# Mutating a nanobody against thymidylate kinase

The target was bacterial thymidylate kinase: MLIAFEGIDGSGKTTQAKKLYEYLKQKGYFVSLYREPGGTKVGEVLREILLTEELDERTELLLFEASRSKLIEEKIIPDLKRDKVVILDRFVLSTIAYQGYGKGLDVEFIKNLNEFATRGVKPDITLLLDIPVDIALRRLKEKNRFENKEFLEKVRKGFLELAKEEENVVVIDASGEEEEVFKEILRALSGVLRV

The starting nanobody, numbered sequentially along its chain, was: EVQLVESGGGLVQAGGSLRLSCAASGFTISVFDTTWYRQAPGKEREWVAAILSDGSTNYADSVKGRFTISRDNSKNTVYLQMNSLKPEDTAVYYCNVYRSPFPDLSAEYWGQGTQVTVSS

Predicted structure:
């Protein structure tokens, strides 16, 4: 079982992914939680480069995809073969939304890179945590984090367009309270997991 | 290895000037937002001046017109030029750098601080 969490900054995506991880562990599932970029020795090196170096948009994209390729081979495929529930904190839709819709790189080319890097591995369900950009910015400001509104509007629009096109994407209204959002997530998962 | 080292503090008479340096190694300082903070004895740490990765600058009201923040990318260093110093500027000055180029991908580094003492 492969579950992907997607959404803009401030959507509560990481919090909800961690809550689901702990919930399924307590239910007796065999569960893994991975982040991107990272999750492997190579991926953590690439994460450091993305943080500390000045890079052009094309190089950034290729480093994200390289980290993904390694994570798929080393962690995700083996875990799926062991019948684990694998939770991803961001996946292929994030790359398309941020690097494509947000930064203006060719969306169809990114989709081809994703297919190559993932070896055709697809989520059984993608949980898109959607919120209005103004709410996301308010939440980020409360944590002393500041993001460009126009950029996040492009990214959010990209996620919503992808949700119409891609299979097994469930849009969750993430503007509510943390526990209410979690209940909606469990409700969406009830068709694919015993929750 | 990531390091952030402040220098240039010292004792100066009121009305004098000092230039603080924040030298970075192990990362490219120009892709980070750099902020100077200060902490006087018995007080909370307070924001002083910032230079963002895009080169824009911001100042606390208490230092506007007296302090200037700048960056020299060739030396991987941020400077704080402090003019018309007052006794109330006496503090330990800390350099902080922050960057979040992507969601859930961020770094923050602090220097150890440099003492500035302004005598009356």
């Amino acid at each position: 079982m492969l579950i992907a969490f997607e959404g803009i900054d401030g959507s509560g995506k990481t919090t909800q992914a961690k809550k689901l991880y702990e919930y399924l562990k307590q239910k007796g599932y065999f569960v893994s939680l991975y982040r991107e970029p990272g999750g492997t020795k190579v991926g953590e090196v690439l994460r450091e480069i993305l943080l500390t170096e000045e890079l052009d948009e094309r190089t950034e994209l290729l480093l994200f995809e390289a980290s993904r390729s390694k994570l798929i081979e080393e962690k995700i495929i083996p875990d799926l073969k062991r019948d684990k529930v694998v939770i991803l904190d961001r996946f292929v839709l994030s790359t398309i939304a941020y690097q494509g819709y947000g930064k203006g790189l060719d969306v169809e080319f990114i989709k081809n890179l994703n297919e190559f890097a993932t070896r055709g591995v697809k989520p059984d369900i993608t949980l898109l945590l959607d919120i209005p950009v103004d709410i996301a910015l308010r939440r980020l400001k409360e944590k002393n984090r500041f993001e460009n509104k126009e950029f996040l509007e492009k990214v959010r629009k990209g996620f919503l367009e992808l949700a119409k096109e891609e299979e097994n994407v469930v849009v969750i209204d993430a503007s509510g309270e943390e526990e209410e959002v979690f209940k909606e997530i469990l409700r969406a998962l009830s068709g694919v997991l015993r929750v | 290895e990531v390091q952030l080292v402040e220098s240039g503090g010292g004792l100066v008479q009121a009305g004098g000037s000092l230039r603080l340096s924040c030298a970075a190694s192990g990362f490219t300082i120009s892709v980070f937002d750099t902020t100077w903070y200060r902490q006087a004895p018995g007080k909370e740490r307070e924001w002083v001046a910032a230079i963002l990765s895009d080169g824009s600058t911001n100042y606390a009201d208490s230092v506007k017109g007296r302090f200037t923040i700048s960056r020299d990318n060739s030396k991987n260093t941020v400077y704080l030029q402090m003019n018309s110093l007052k006794p109330e500027d006496t503090a330990v000055y800390y350099c902080n750098v922050y960057r979040s180029p992507f969601p859930d991908l961020s770094a923050e580094y602090w220097g150890q601080g440099t003492q500035v003492t302004v005598s009356s």

All structures and binding outcomes were computed predictions, not measurements.

## Step 1

With the CDR3 mutations arginine 99 to serine and proline 103 to arginine introduced, predicted affinity fell. In the starting design, Arg99 had hydrogen-bonded to the backbone of target Leu50, Leu51 and Glu53, while Pro103 lay against target Asp9, Arg90 and Tyr98. The variant could not be placed reliably, but serine was probably too short to keep those bonds. The starting design remained the reference, the best design so far and the base for the next step.

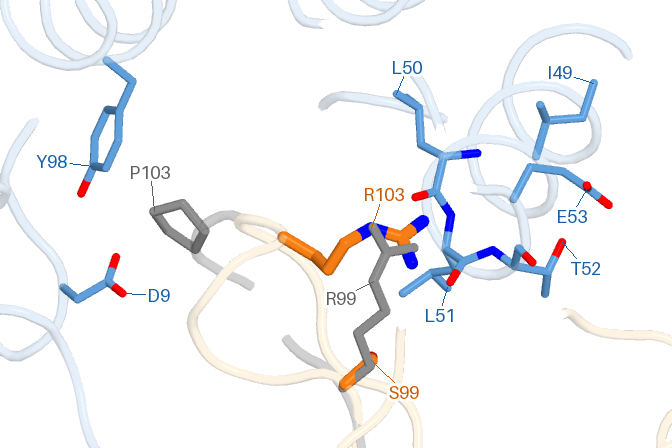
Arginine 99 to serine and proline 103 to arginine, overlaid on the earlier pose, with old side chains gray, new ones orange and target residues, including Asp9, Leu51 and Tyr98, blue. These views use one predicted model apiece and draw its polar contacts as dashes; the text follows the consensus of the predictions, so the two can differ.

## Step 2

Modelled binding deteriorated after serine 100 to threonine and proline 101 to tryptophan in CDR3. Ser100 had only grazed target Arg145 and Glu147, and Pro101 had rested on target Leu51. Tryptophan may have been too bulky, but no trustworthy structure emerged to explain the loss.

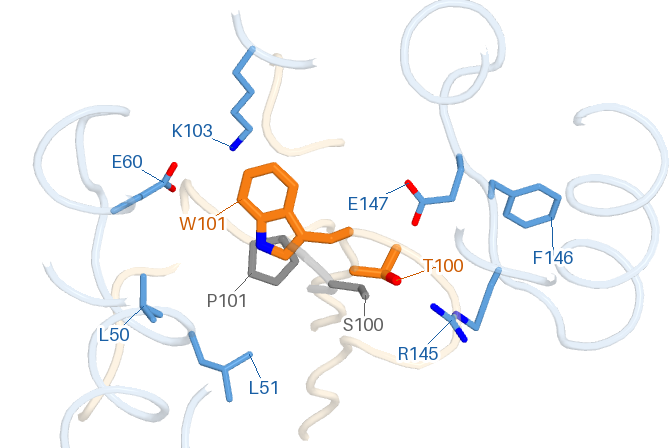
Serine 100 to threonine and proline 101 to tryptophan, overlaid on the earlier pose near target Leu50, Leu51 and Arg145.

## Step 3

Mutating phenylalanine 102 to serine and tyrosine 109 to asparagine in CDR3 weakened predicted binding. Phe102 had packed against target Leu50, Glu60 and Phe64, whereas Tyr109 hardly reached the target. The variant's placement was uncertain, though losing an aromatic ring from a largely hydrophobic patch was a plausible cost.

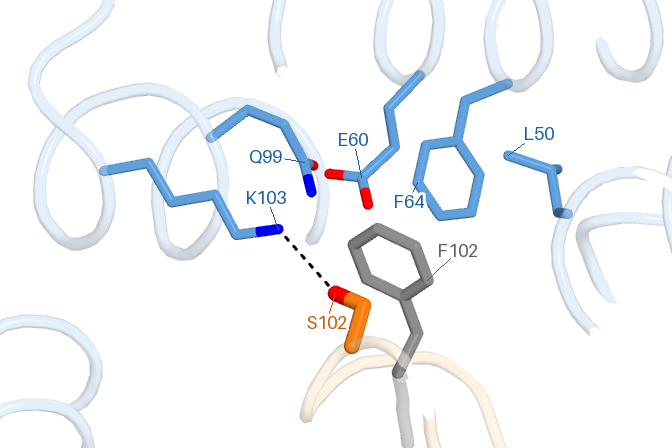
Phenylalanine 102 to serine, with target Leu50, Glu60 and Phe64.

## Step 4

Following phenylalanine 32 to tyrosine in CDR1 and aspartate 104 to arginine in CDR3, the nanobody was predicted to bind much more weakly. Phe32 had merely brushed target Leu51, but Asp104 had formed salt bridges with target Lys13 and Arg90 and a hydrogen bond with Thr14. No dependable pose was found. Arginine would presumably be repelled by the basic residues that had paired with aspartate.

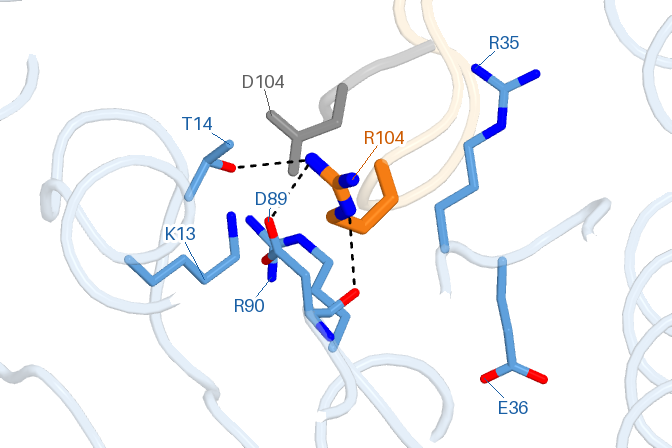
Aspartate 104 to arginine, with target Lys13, Thr14 and Arg90.

## Step 5

Glycine 26 to leucine in CDR1, with proline 103 to valine in CDR3, was a losing combination for predicted binding. Gly26 had sat at the fringe by target Thr52, and Pro103 against target Asp9, Arg90 and Tyr98. Replacing glycine or proline can alter a loop's shape, but without a reliable model the cause stayed open.

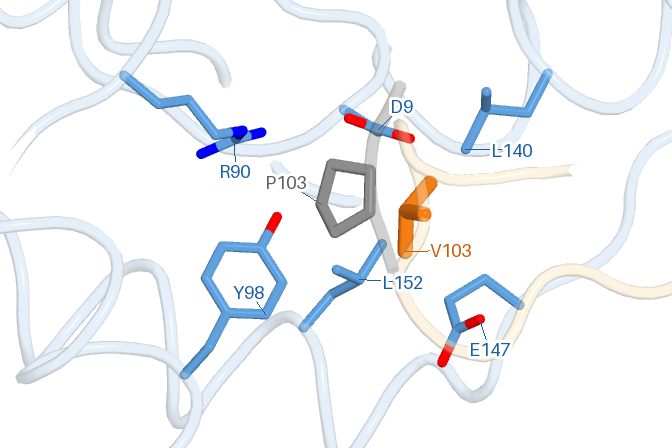
Proline 103 to valine, with target Asp9, Arg90 and Tyr98.

## Step 6

Engineered into the reference, arginine 99 to phenylalanine and leucine 105 to tyrosine in CDR3 greatly loosened modelled binding. The new contacts could not be established. Phenylalanine's side chain could not donate the hydrogen bonds Arg99 had made to the target backbone, and tyrosine may have fitted poorly where Leu105 had met target Arg47 and Leu51.

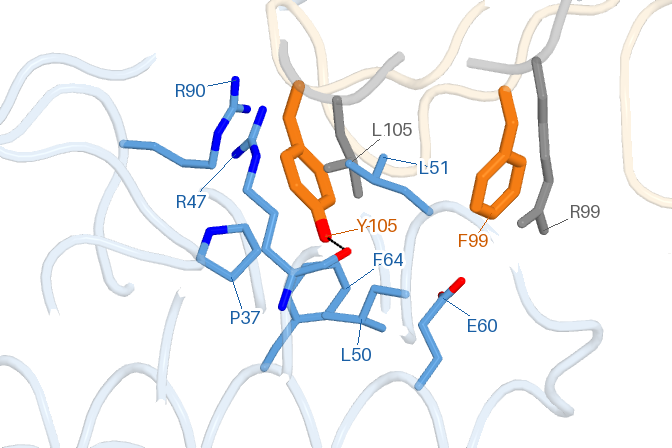
Arginine 99 to phenylalanine and leucine 105 to tyrosine, with target Arg47, Leu50 and Leu51.

## Step 7

With aspartate 104 to asparagine and leucine 105 to lysine introduced, computed affinity fell sharply. The pair removed the charge that had engaged target Lys13 and Arg90 and added a positive one where leucine had touched target Arg47. Both looked ill suited to these basic surroundings, although the variant's position was unresolved.

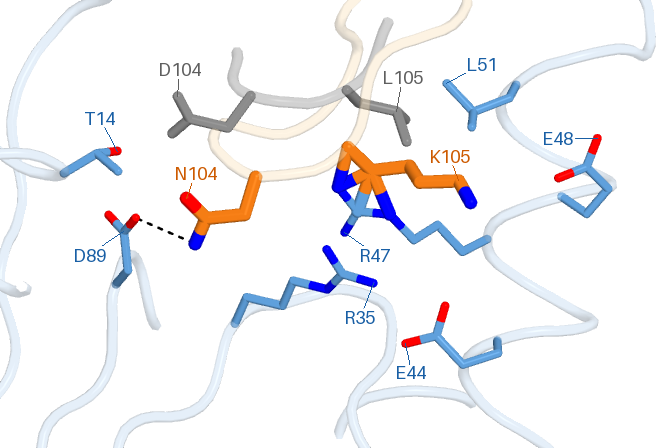
Aspartate 104 to asparagine and leucine 105 to lysine, with target Thr14, Arg47 and Leu51.

## Step 8

After proline 101 to isoleucine and proline 103 to glutamate in CDR3, predicted binding improved greatly. Ile101 kept proline's contact with target Leu51 and also reached Leu50. Where Pro103 had only packed, Glu103 formed a salt bridge with target Lys143, hydrogen-bonded to the backbone of target Gly10, and used its own backbone to bond with target Asp9 and Arg145. It also lay against target Leu140 and Asp9, despite the latter's like charge.

Nearby, binder Phe102 traded target Glu60 for Arg90 and Tyr98, and binder Leu105 gained target Phe64. Added hydrophobic and polar contacts may both have helped, so neither mutation could be credited alone. This variant became the reference.

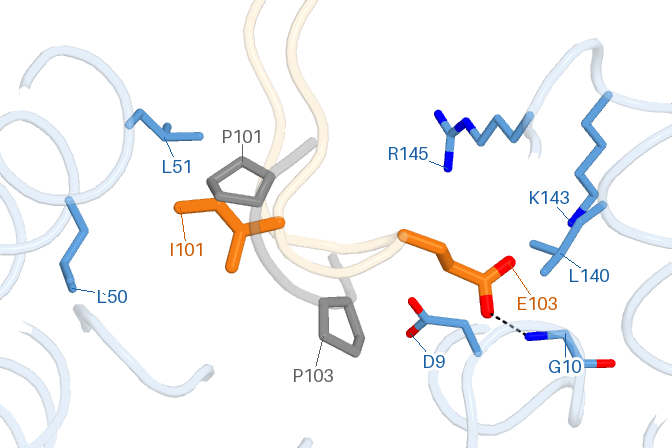
Proline 101 to isoleucine and proline 103 to glutamate, with target Asp9, Gly10, Leu50 and Lys143.

## Step 9

Mutating leucine 105 to glutamine weakened predicted binding. Leu105 had nestled among target Pro37, Arg47, Leu51 and Phe64. Glutamine gave up Leu51 and Phe64 and hydrogen-bonded to target Arg35, Arg47 and the backbone of Glu36 and Pro37. The new bonds apparently did not repay the lost hydrophobic packing, perhaps because a polar group must shed water to enter an interface.

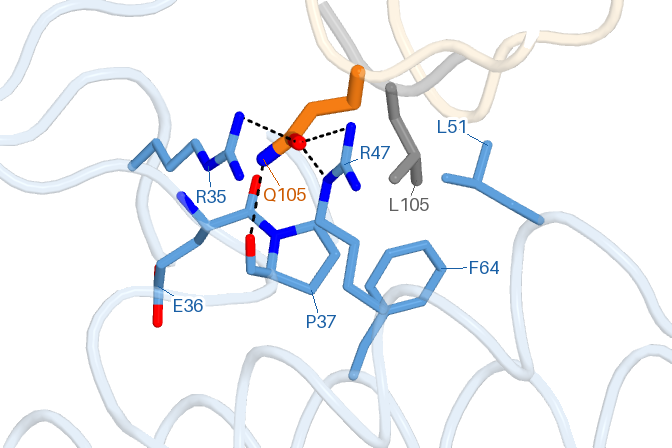
Leucine 105 to glutamine, with target Arg35, Pro37, Arg47 and Phe64.

## Step 10

Following arginine 99 to lysine and leucine 105 to proline, the nanobody was expected to bind more weakly. Lys99 still bonded to the backbone of target Leu50 and Leu51 but missed Glu53, and Pro105 made no lasting contact. Binder Phe27 and Thr28 lost target Thr52, and binder Asp104 lost its bridge to target Lys13. New contacts with target Phe146 and Glu147 suggested that the nanobody had shifted.

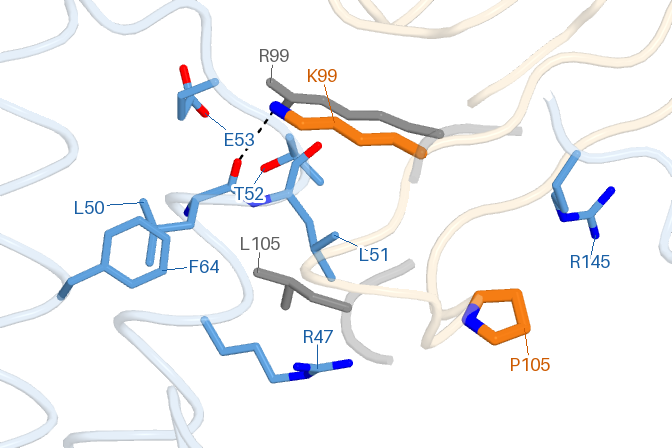
Arginine 99 to lysine and leucine 105 to proline, with target Leu50, Leu51, Glu53 and Phe64.

## Step 11

Glycine 26 to leucine with aspartate 104 to histidine came out behind in modelled binding. Leu26 found no stable partner. His104 lay against target Arg35, Glu36 and Asp89 without aspartate's bridges to target Lys13 and Arg90, and binder Glu103 lost its bridge to target Lys143. The missing charge pairs were the likeliest explanation.

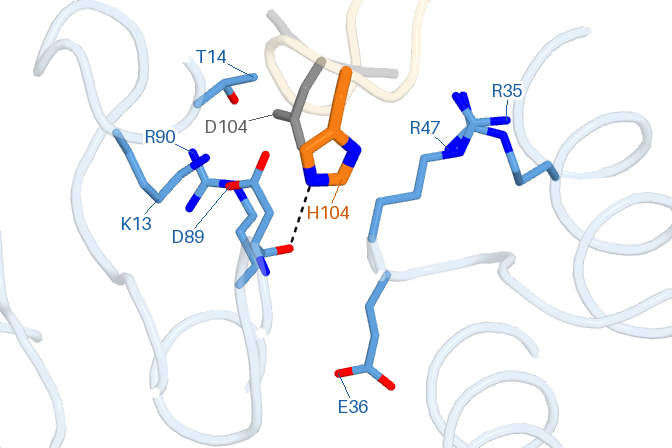
Aspartate 104 to histidine, with target Lys13, Arg35, Asp89 and Arg90.

## Step 12

Engineered into the reference, the CDR1 mutation phenylalanine 27 to leucine tightened predicted binding. Leu27 rested on target Thr52 as phenylalanine had, and binder Phe32 now packed there too. The smaller side chain may have let CDR1 settle more closely around the threonine. This variant became the reference.

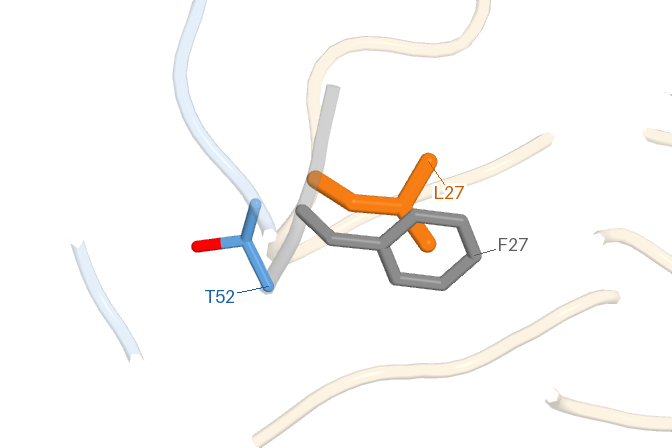
Phenylalanine 27 to leucine, with target Thr52.

## Step 13

With aspartate 104 to arginine introduced alone, predicted affinity fell steeply. The backbone hydrogen bond to target Arg47 survived, but the salt bridges with target Lys13 and Arg90 vanished. Arg104 lay on target Thr14, close to the like charges of Lys18 and Arg35. This single mutation pointed to a preference for negative charge here, even with target Asp9 and Asp89 nearby.

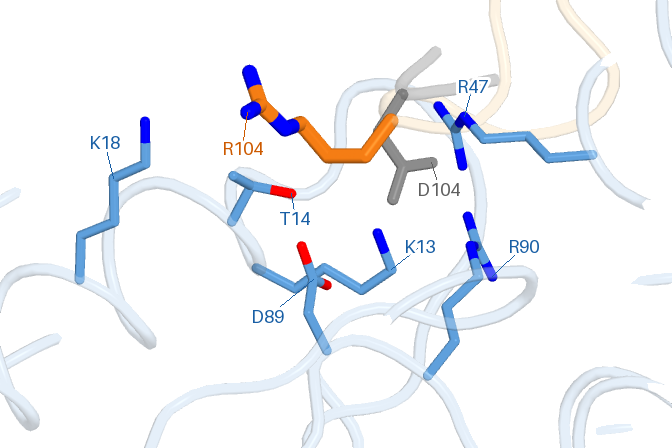
Aspartate 104 to arginine, with target Lys13, Thr14, Lys18 and Arg90.

## Step 14

After leucine 105 to glutamate and tyrosine 109 to lysine, computed binding deteriorated markedly. Glu105 formed salt bridges with target Arg35 and Arg47 but abandoned Pro37, Leu51 and Phe64, while Lys109 had no consistent contact. CDR1 lost its hold on target Thr52 as the binder's framework met target Asn144 and Phe146. As with glutamine, polar bonds seemed a poor substitute for leucine's packing.

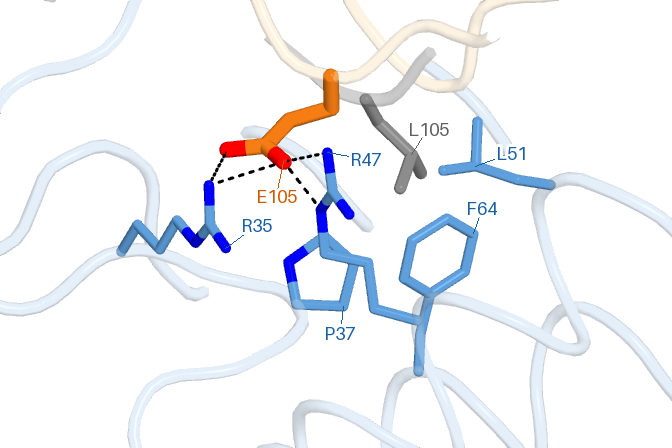
Leucine 105 to glutamate, with target Arg35, Arg47, Leu51 and Phe64.

## Step 15

Mutating glutamate 103 to lysine and serine 106 to isoleucine in CDR3 greatly weakened predicted binding. Lys103 stayed against target Asp9 and Leu140 but lacked glutamate's bridge to Lys143 and bond to the Gly10 backbone. Ile106, like serine, only skimmed target Arg47 and Leu51, so the charge reversal was the more plausible cause, though it was not tested alone.

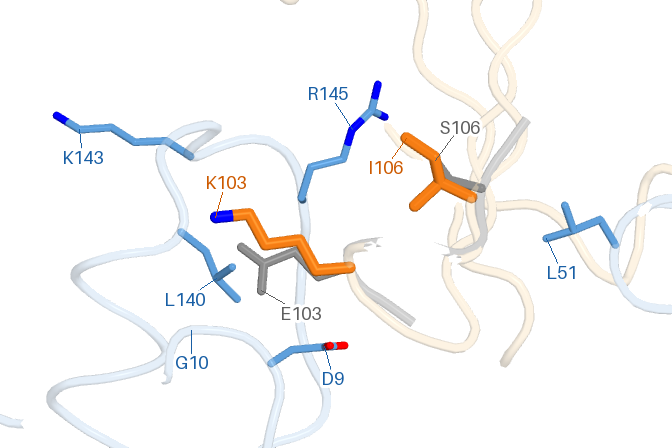
Glutamate 103 to lysine and serine 106 to isoleucine, with target Asp9, Gly10, Leu51 and Lys143.

## Step 16

Following aspartate 104 to asparagine and tyrosine 109 to isoleucine, the nanobody was predicted to bind more weakly. Asn104 hydrogen-bonded to the backbone of target Asp89 but could not form salt bridges with target Lys13 and Arg90. Ile109 lost tyrosine's already marginal contact. Since asparagine is about the size of aspartate, the result suggested that the charge itself mattered.

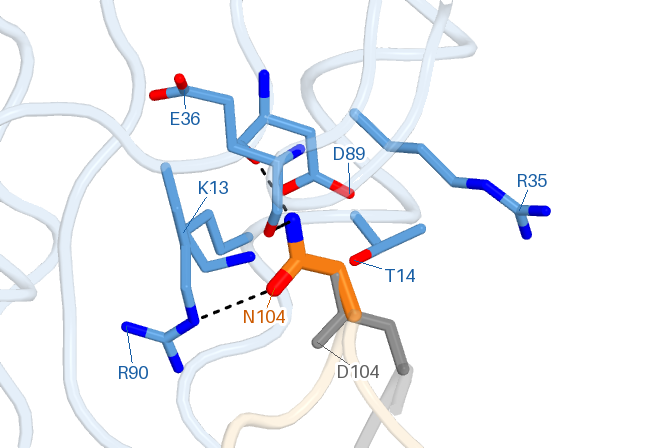
Aspartate 104 to asparagine, with target Lys13, Asp89 and Arg90.

## Step 17

Phenylalanine 32 to glutamate with aspartate 104 to tyrosine lost heavily in predicted binding. The pair removed both the ring that lay on target Thr52 and the carboxylate that paired with target Lys13 and Arg90. Either loss could have contributed, and the modelled complex was too uncertain to show what replaced them.

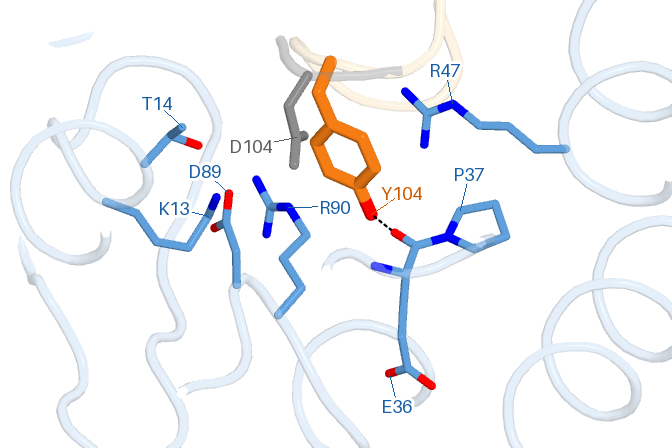
Aspartate 104 to tyrosine, with target Lys13, Arg47 and Arg90.

## The final design

The best design came from step 12 and carried phenylalanine 27 to leucine, proline 101 to isoleucine and proline 103 to glutamate: EVQLVESGGGLVQAGGSLRLSCAASGLTISVFDTTWYRQAPGKEREWVAAILSDGSTNYADSVKGRFTISRDNSKNTVYLQMNSLKPEDTAVYYCNVYRSIFEDLSAEYWGQGTQVTVSS

It was predicted to bind far better than the starting nanobody, with moderate confidence in the modelled interface.

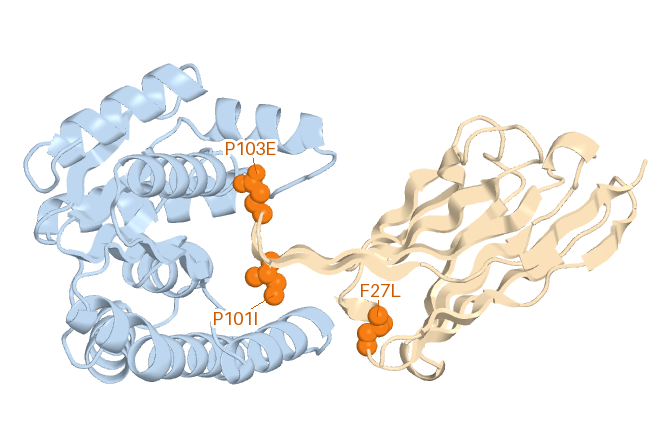
The final complex, with the target pale blue, the binder pale orange and the side chains that differ from the start as orange spheres.

## What the predictions favored

CDR3 carried most of the interface, and the predictions favored two neighboring acids in it: Glu103 facing target Lys143 and the Gly10 backbone, and Asp104 pairing with target Lys13 and Arg90. Every variant that replaced Asp104 fared worse, although only arginine was tested alone.

Around these acids, the models preferred hydrophobic side chains: Ile101 on target Leu50, Phe102 against target Phe64, Arg90 and Tyr98, and Leu105 among target Pro37, Arg47, Leu51 and Phe64. Binder Arg99 tied the loop to the backbone of target Leu50, Leu51 and Glu53. Support for binder positions 99 and 101 to 103 came only from paired mutations. In CDR1, leucine was preferred to phenylalanine at position 27, joining Phe32 and the Thr28 backbone in holding target Thr52.

The predictions argued against positive charge at binder positions 103 to 105, a neutral residue at 104, and giving up Arg99 or Phe102. They also disfavored polar replacements for Leu105, even ones that made new hydrogen bonds or salt bridges.